Target, a transposase from Actinomycetes (possibly a single domain of it): MGRQSYSAEFRRKVLDLLAWGRSVAAVAHDLDLSDQSICNWRRQDRIDRGEAPGLSSAENHSRRRGR

Starting binder, a nanobody numbered sequentially along its chain: QVQLQESGGGLVQAGGSLRLSCAASGNSISSYNMGWYRQAPGKEREFVAGIVDDLTTYADSVKGRFTISRDNAKNTVYLQMNSLKPEDTAVYYCAARRSGEPYRYWGQGTQVTVSS

Predicted complex (target, then binder):
Amino acid sequence: MGRQSYSAEFRRKVLDLLAWGRSVAAVAHDLDLSDQSICNWRRQDRIDRGEAPGLSSAENHSRRRGR
Amino acid sequence: QVQLQESGGGLVQAGGSLRLSCAASGNSISSYNMGWYRQAPGKEREFVAGIVDDLTTYADSVKGRFTISRDNAKNTVYLQMNSLKPEDTAVYYCAARRSGEPYRYWGQGTQVTVSS
Repeated sequence: MGRQSYSAEFRRKVLDLLAWGRSVAAVAHDLDLSDQSICNWRRQDRIDRGEAPGLSSAENHSRRRGR
Repeated sequence: QVQLQESGGGLVQAGGSLRLSCAASGNSISSYNMGWYRQAPGKEREFVAGIVDDLTTYADSVKGRFTISRDNAKNTVYLQMNSLKPEDTAVYYCAARRSGEPYRYWGQGTQVTVSS
């Protein structure tokens, strides 16, 4: 449940563990992460790769900086 | 692209240990996420262990008994298998994937047979 401060590199590594066929629950348990965080990172990755609708990571970053 | 060759399989008694090696050529394993799968007769190939940089993950059936590691200088990935059980009998395959890509490169497999 803690504050999100994981690097893009770390998030990429976590998603790569899922690609081995591991479930979100298994990876979350092994790394002491929340399932929600991993699901959010997976959704954002799909958006960033053009596989799902939504604001890209770049677009989200620009909106934060403009606040 | 990367070519993988497994070795170290054989016949071992239950409770014993084996260390599998996966030697890579054609490219550096540092460019890949590496893993091991296994396939018993009449079953689908199943995940055993994977390593992404410094992060590892294991199938529940092997946790605490198997350890994946890599040696980038030797371009080799290892699977240390301890406390072996007859149900670990299978052909073990080394696999490589680039980050973010779905395709897996496979080795030819090495047979592990655990007798009771």

The site is a mostly helical face of the target. It offers hydrophobic side chains (Phe10, Leu17, Trp20, Leu31) among charged ones (Glu9, Lys13, Asp16, Arg22, Asp30). The binder meets it with all three CDR loops and some framework, including Tyr37 and Phe47 against target Trp20.

Nothing here rests on measurement; all structures and effects are predicted. Each mutant is built from, and compared with, the parent sequence, meaning the best design so far.

## Mutant 1: position 35

The binder takes tyrosine in place of Gly35, a CDR1 residue that only grazes target Trp20. In silico, affinity falls far below that of the parent sequence, which stays. No reliable pose emerges. A phenol ring probably cannot fit where the tryptophan lies so near the binder's backbone.

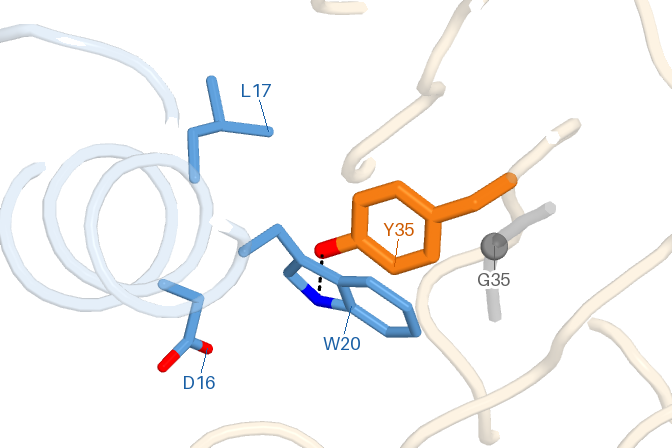
Tyrosine in place of Gly35 near Asp16, Leu17 and Trp20, with the old residue gray, the new one orange and the target's residues blue. Dashes in these pictures mark polar contacts in a single prediction; the description keeps to bonds found in a majority of the models.

## Mutant 2: positions 35, 54 and 104

This mutant has alanine in place of Gly35, glutamate in place of Asp54 and proline in place of Arg104. Asp54 in CDR2 forms a salt bridge with target Lys13, and Arg104 in CDR3 hydrogen-bonds to the backbone of target Ala19. As a result of these mutations, predicted affinity increases, and all three carry forward.

Ala35 packs on Trp20, Glu54 keeps the salt bridge, and Pro104 gives up the hydrogen bond and skims Trp20. Elsewhere, binder Ala95 settles against Trp20 and Arg97 against Ala19, while Asp60 loses its salt bridge to target Arg22. A snugger seat for the tryptophan is a plausible cause, though no single mutation can be credited.

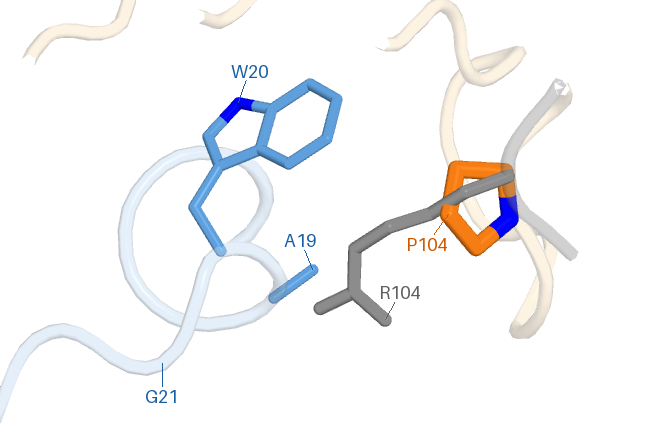
Proline in place of Arg104, beside target Ala19, Trp20 and Gly21.

## Mutant 3: position 59

Next comes glutamine in place of Ala59, a CDR2 residue in marginal contact with target Arg22. Bearing this mutation, the binder is predicted to bind with about unchanged strength, so alanine stays. Glutamine makes no firmer contact, suggesting a peripheral position.

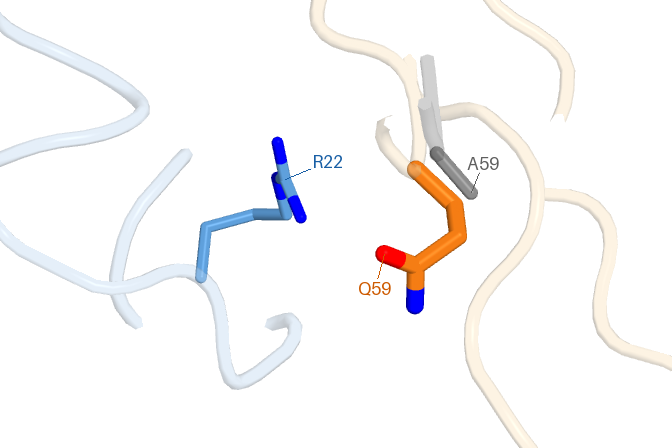
Glutamine in place of Ala59, beside target Arg22.

## Mutant 4: position 104

The mutation is alanine in place of Pro104, which skims target Trp20. In the model, this mutant engages the target about as strongly as the parent sequence does, and proline is retained. Alanine touches Trp20 just as lightly, so the proline ring appears dispensable.

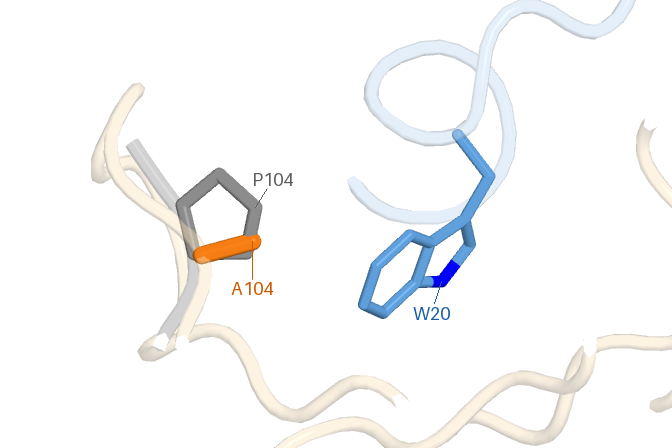
Alanine in place of Pro104, beside target Trp20.

## Mutant 5: positions 53, 57 and 58

CDR2 receives lysine in place of Asp53, proline in place of Thr57 and phenylalanine in place of Tyr58. Asp53 pairs with target Lys13 and lies near the like-charged Glu9. Thr57 packs on Leu17 and Arg22 and hydrogen-bonds to Arg22 and Asp30, while Tyr58 bonds to Arg22 through its backbone. The predicted result is a setback, and the mutant is dropped.

Lys53 still packs on Lys13 but cannot form the salt bridge. Pro57 keeps only Leu17, Phe58 has no lasting contact, and binder Leu55 slips off Phe10 and Leu17. Proline lacks both a hydroxyl and a backbone NH, so it may unsettle this whole stretch, although its effect is not isolated.

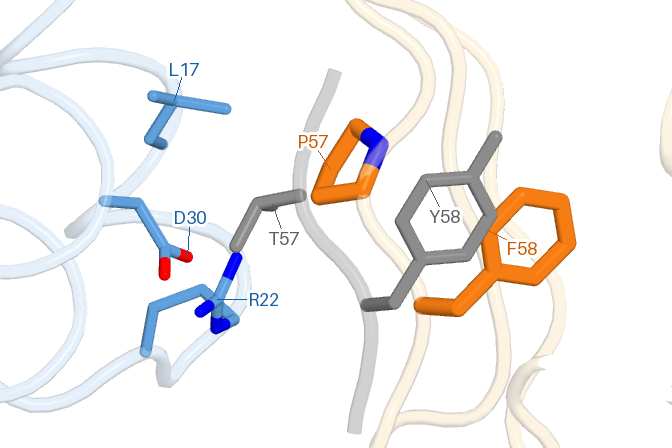
Proline in place of Thr57 and phenylalanine in place of Tyr58, with target Leu17, Arg22 and Asp30.

## Mutant 6: positions 33, 96 and 100

Here the binder has aspartate in place of Asn33, proline in place of Ala96 and tyrosine in place of Gly100. Asn33 hydrogen-bonds to target Asp16 and packs on it and Trp20. In CDR3, Ala96 brushes Trp20, and Gly100 brushes Arg12 and Asp16. Computed affinity declines steeply relative to the parent sequence, which stands.

The complex has no dependable pose. Aspartate may repel Asp16, and proline or tyrosine could distort CDR3.

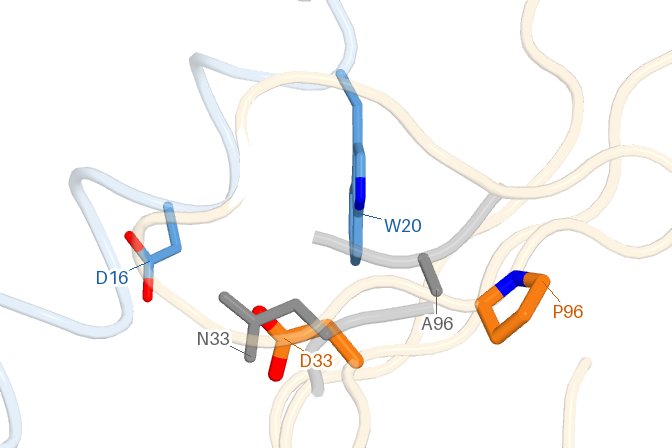
Aspartate in place of Asn33 and proline in place of Ala96, near target Asp16 and Trp20.

## Mutant 7: positions 55, 100 and 104

The mutations are phenylalanine in place of Leu55, leucine in place of Gly100 and lysine in place of Pro104. Leu55 nestles among target Phe10, Lys13, Leu17 and Leu31, while the other two touch the target only lightly. With these changes, predicted affinity decreases sharply, and none is kept.

The model finds no convincing placement. A rigid ring may overfill the leucine's niche, or position 100 may need glycine's flexibility.

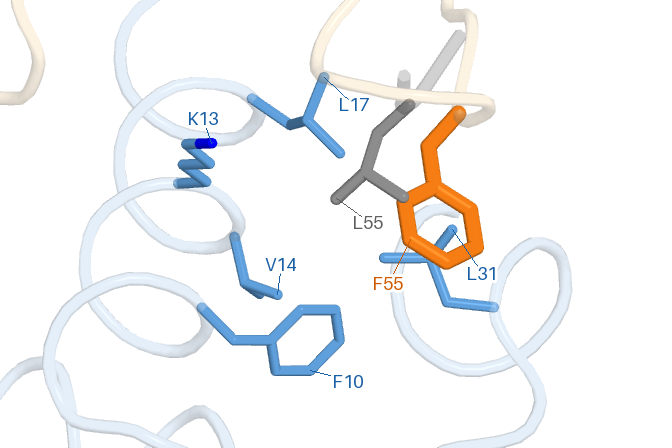
Phenylalanine in place of Leu55, among target Phe10, Lys13, Val14, Leu17 and Leu31.

## Mutant 8: position 57

The sole mutation is phenylalanine in place of Thr57, which rests on target Leu17 and hydrogen-bonds to Arg22 and Asp30. Carrying it, the binder is expected to bind far less strongly, so threonine stays. No trustworthy pose remains. Phenylalanine removes the hydroxyl and adds bulk, so this spot probably needs a small, polar side chain.

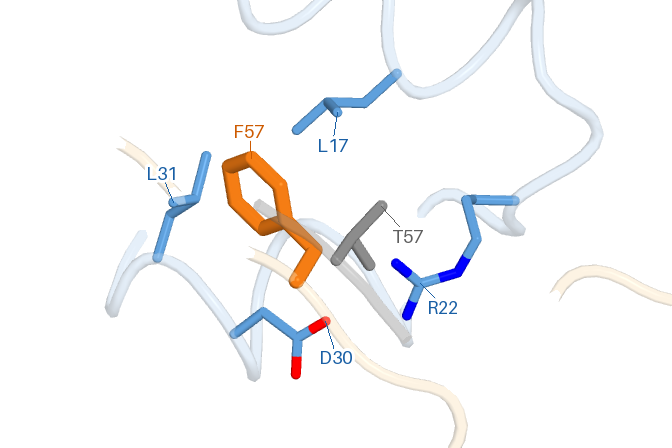
Phenylalanine in place of Thr57, with target Leu17, Arg22, Asp30 and Leu31.

## Mutant 9: positions 35, 53 and 57

This mutant carries isoleucine in place of Ala35, glutamine in place of Asp53 and lysine in place of Thr57. The old residues contact target Trp20, Lys13 and the Arg22–Asp30 region, respectively. It is modelled as engaging the target much less strongly than the parent sequence does, and is set aside.

Its pose is unresolved. Crowding at 35 or 57 would agree with the single mutations there, and lysine also brings positive charge close to Arg22.

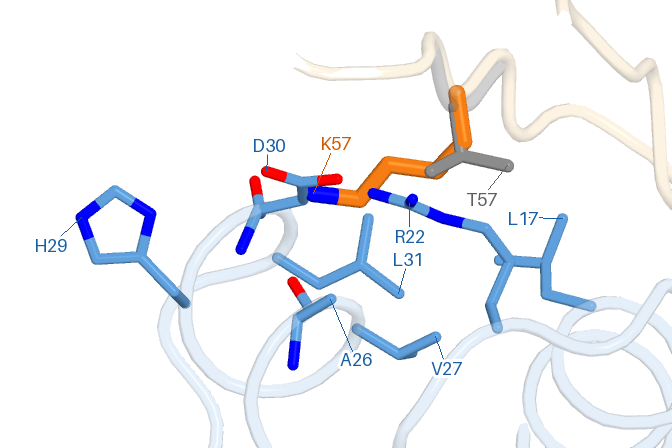
Lysine in place of Thr57, overlaid on the parent's pose near target Leu17, Arg22 and Asp30.

## Mutant 10: positions 57, 97 and 99

The binder takes arginine in place of Thr57, isoleucine in place of Arg97 and threonine in place of Ser99. Thr57 links target Arg22 and Asp30. Arg97 packs on Ala19 and Trp20 and hydrogen-bonds to the Ala19 backbone, and Ser99 bonds to Asp16. The prediction is a major setback, leaving the parent sequence as it is.

No credible pose is found. Arginine may be too long for position 57 despite the nearby Asp30, and isoleucine cannot supply Arg97's side-chain hydrogen bonding.

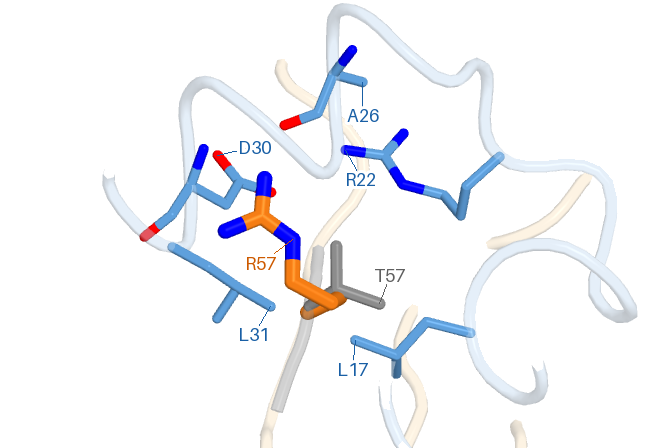
Arginine in place of Thr57, overlaid on the parent's pose near target Leu17, Arg22 and Asp30.

## Mutant 11: positions 35, 55 and 97

The mutations are glycine in place of Ala35, phenylalanine in place of Leu55 and asparagine in place of Arg97. Ala35 and Arg97 both lean on target Trp20, and Leu55 fills the niche by Phe10 and Leu31. In silico, affinity drops far below that of the parent sequence, so the mutant is discarded.

The binder has no settled placement. The starting design docks with Gly35, which points toward the bulkier residue at 55, the shorter one at 97, or both.

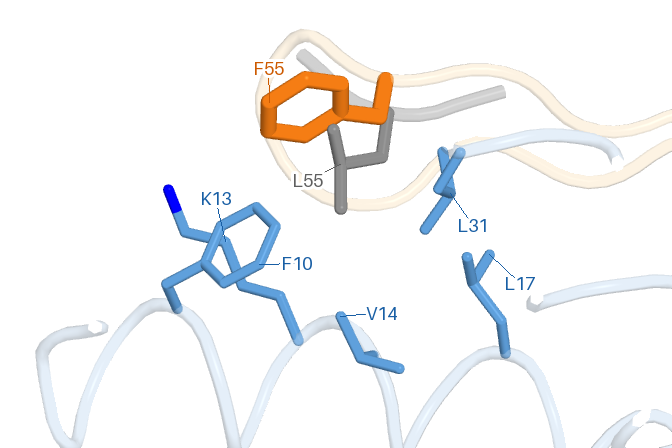
Phenylalanine in place of Leu55, overlaid on the parent's pose among target Phe10, Lys13, Val14, Leu17 and Leu31.

## Mutant 12: position 53

The binder has glycine in place of Asp53, which forms a salt bridge with target Lys13 close to Glu9. After this mutation, predicted affinity roughly holds, and the parent sequence continues.

Gly53 hardly reaches Lys13, while binder Leu55 gains contact with Val14. Relief from Glu9's repulsion may offset the lost salt bridge, especially with Glu54 still available to Lys13.

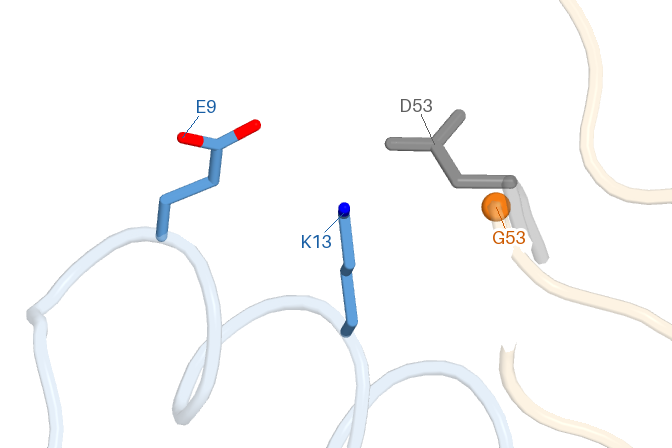
Glycine in place of Asp53, near target Glu9 and Lys13.

## Mutant 13: positions 34, 53 and 56

This mutant has phenylalanine in place of Met34, glutamate in place of Asp53 and lysine in place of Thr56. Met34 grazes target Trp20, Asp53 sits by Lys13 and Glu9, and Thr56 has no consistent contact. Bearing these mutations, the binder is predicted to bind more strongly, and it becomes the parent sequence.

Glu53 keeps the Lys13 salt bridge without the close approach to Glu9, and Lys56 just reaches Asp30 and Leu31. Phe34 still only grazes Trp20, and binder Asn33 loses its packing on Asp16 and Trp20. Better charge matching may contribute, but the contacts do not identify the responsible mutation.

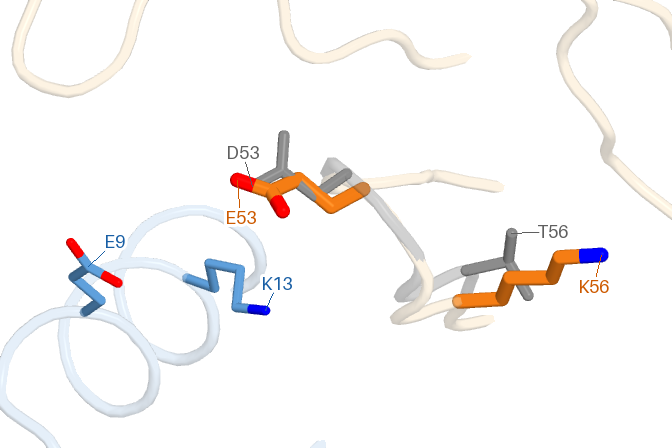
Glutamate in place of Asp53 and lysine in place of Thr56, shown with target Glu9 and Lys13.

## Mutant 14: positions 35, 56 and 104

Three starting residues return: glycine in place of Ala35, threonine in place of Lys56 and arginine in place of Pro104. Ala35 and Pro104 both pack on target Trp20 at this stage, and Lys56 skims Asp30 and Leu31. The mutant is computed to engage the target less strongly than the parent sequence does, and is not kept.

Arg104 regains its bond to the Ala19 backbone and Gly100 bonds to Asp16, but Arg97 loses its bond to Ala19 and Tyr58 its backbone bond to Asp30. Thr56 falls out of contact. Positions 35, 95 and 104 all stop packing on Trp20, which likely accounts for part of the decline.

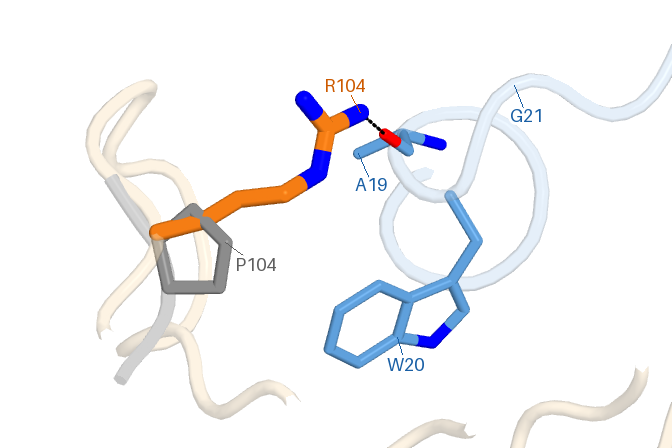
Arginine in place of Pro104, beside target Ala19, Trp20 and Gly21.

## Mutant 15: position 52

The mutation is serine in place of Val52, a CDR2 residue packed against target Lys13, Asp16 and Leu17. The predicted result is an improvement, and serine joins the parent sequence.

Ser52 still packs on Lys13 and Leu17 and adds a hydrogen bond to the Lys13 backbone. Binder Asn33 now packs on Asp16 and shifts its hydrogen bond from there to Trp20, while the Gly100 backbone bonds to Asp16. A smaller side chain with a hydroxyl probably lets the target helix sit more comfortably.

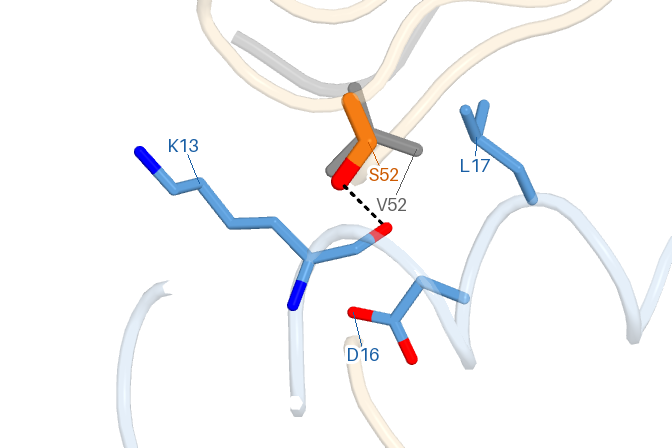
Serine in place of Val52, against target Lys13, Asp16 and Leu17.

## Mutant 16: position 99

The binder takes threonine in place of Ser99, which hydrogen-bonds to target Asp16. In silico, affinity is on par with that of the parent sequence, and serine stays. Thr99 gives up the bond and packs on Arg12, apparently an even trade.

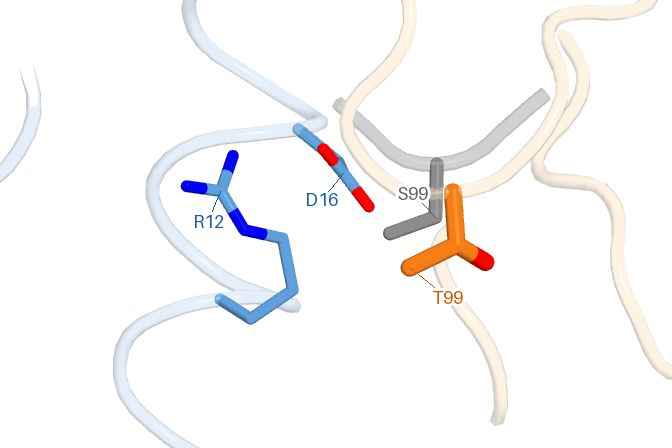
Threonine in place of Ser99, near target Arg12 and Asp16.

## Mutant 17: positions 54, 56 and 97

The mutations are tryptophan in place of Glu54, valine in place of Lys56 and leucine in place of Arg97. Glu54 pairs with target Lys13, Lys56 brushes Leu17, Asp30 and Leu31, and Arg97 holds Ala19 and Trp20. As a result, expected affinity decreases greatly, and the parent sequence stands.

No pose can be assigned with confidence. Three charged residues become hydrophobic together, and losing the Lys13 salt bridge and the Ala19 hydrogen bond could explain the fall.

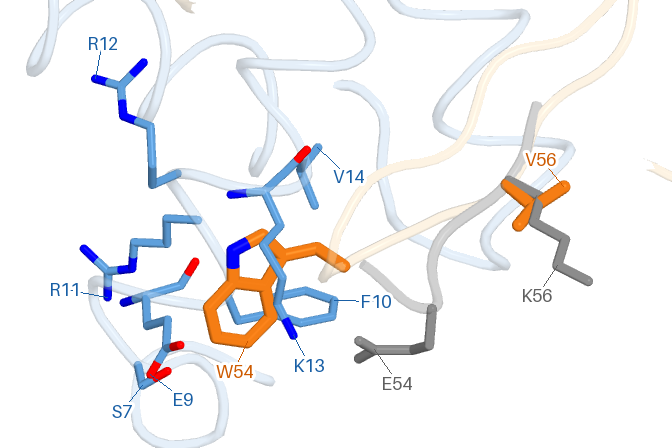
Tryptophan in place of Glu54 and valine in place of Lys56, overlaid on the parent's pose with target residues including Glu9, Phe10 and Lys13.

## What the target wants

The best design is mutant 15: QVQLQESGGGLVQAGGSLRLSCAASGNSISSYNFAWYRQAPGKEREFVAGISEELKTYADSVKGRFTISRDNAKNTVYLQMNSLKPEDTAVYYCAARRSGEPYPYWGQGTQVTVSS

It differs from the start by Phe34, Ala35, Ser52, Glu53, Glu54, Lys56 and Pro104. Its predicted binding is far better, with moderate confidence in the modelled interface.

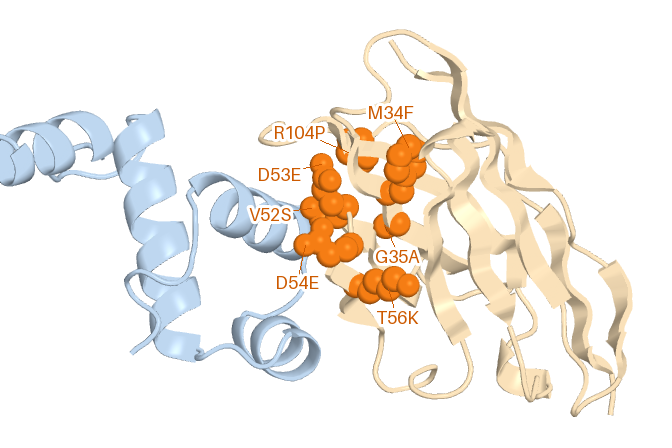
The final complex, with the target pale blue, the binder pale orange and the side chains that differ from the start as orange spheres.

The predictions favor a close-fitting cradle for target Trp20, formed by binder Asn33, Ala35, Tyr37, Phe47, Ala95, Arg97 and Pro104. Position 35 should stay small, and 104 accepts proline or alanine. Along CDR2 they favor serine at 52 to bond with the Lys13 backbone, an acid at 54 for that lysine's charge, leucine at 55 for the Phe10–Leu31 niche, and threonine at 57 between Arg22 and Asp30. The Tyr58 backbone and Lys63 reinforce that end, while Ser99 and the Gly100 backbone meet Asp16. Positions 53, 59 and 99 tolerate some change.

The clearest things to avoid are aromatic rings at 35 and 57. The predictions also disfavor proline or long basic residues at 57, phenylalanine at 55, bulk at 100 and the loss of Arg97, though these appear only alongside other mutations.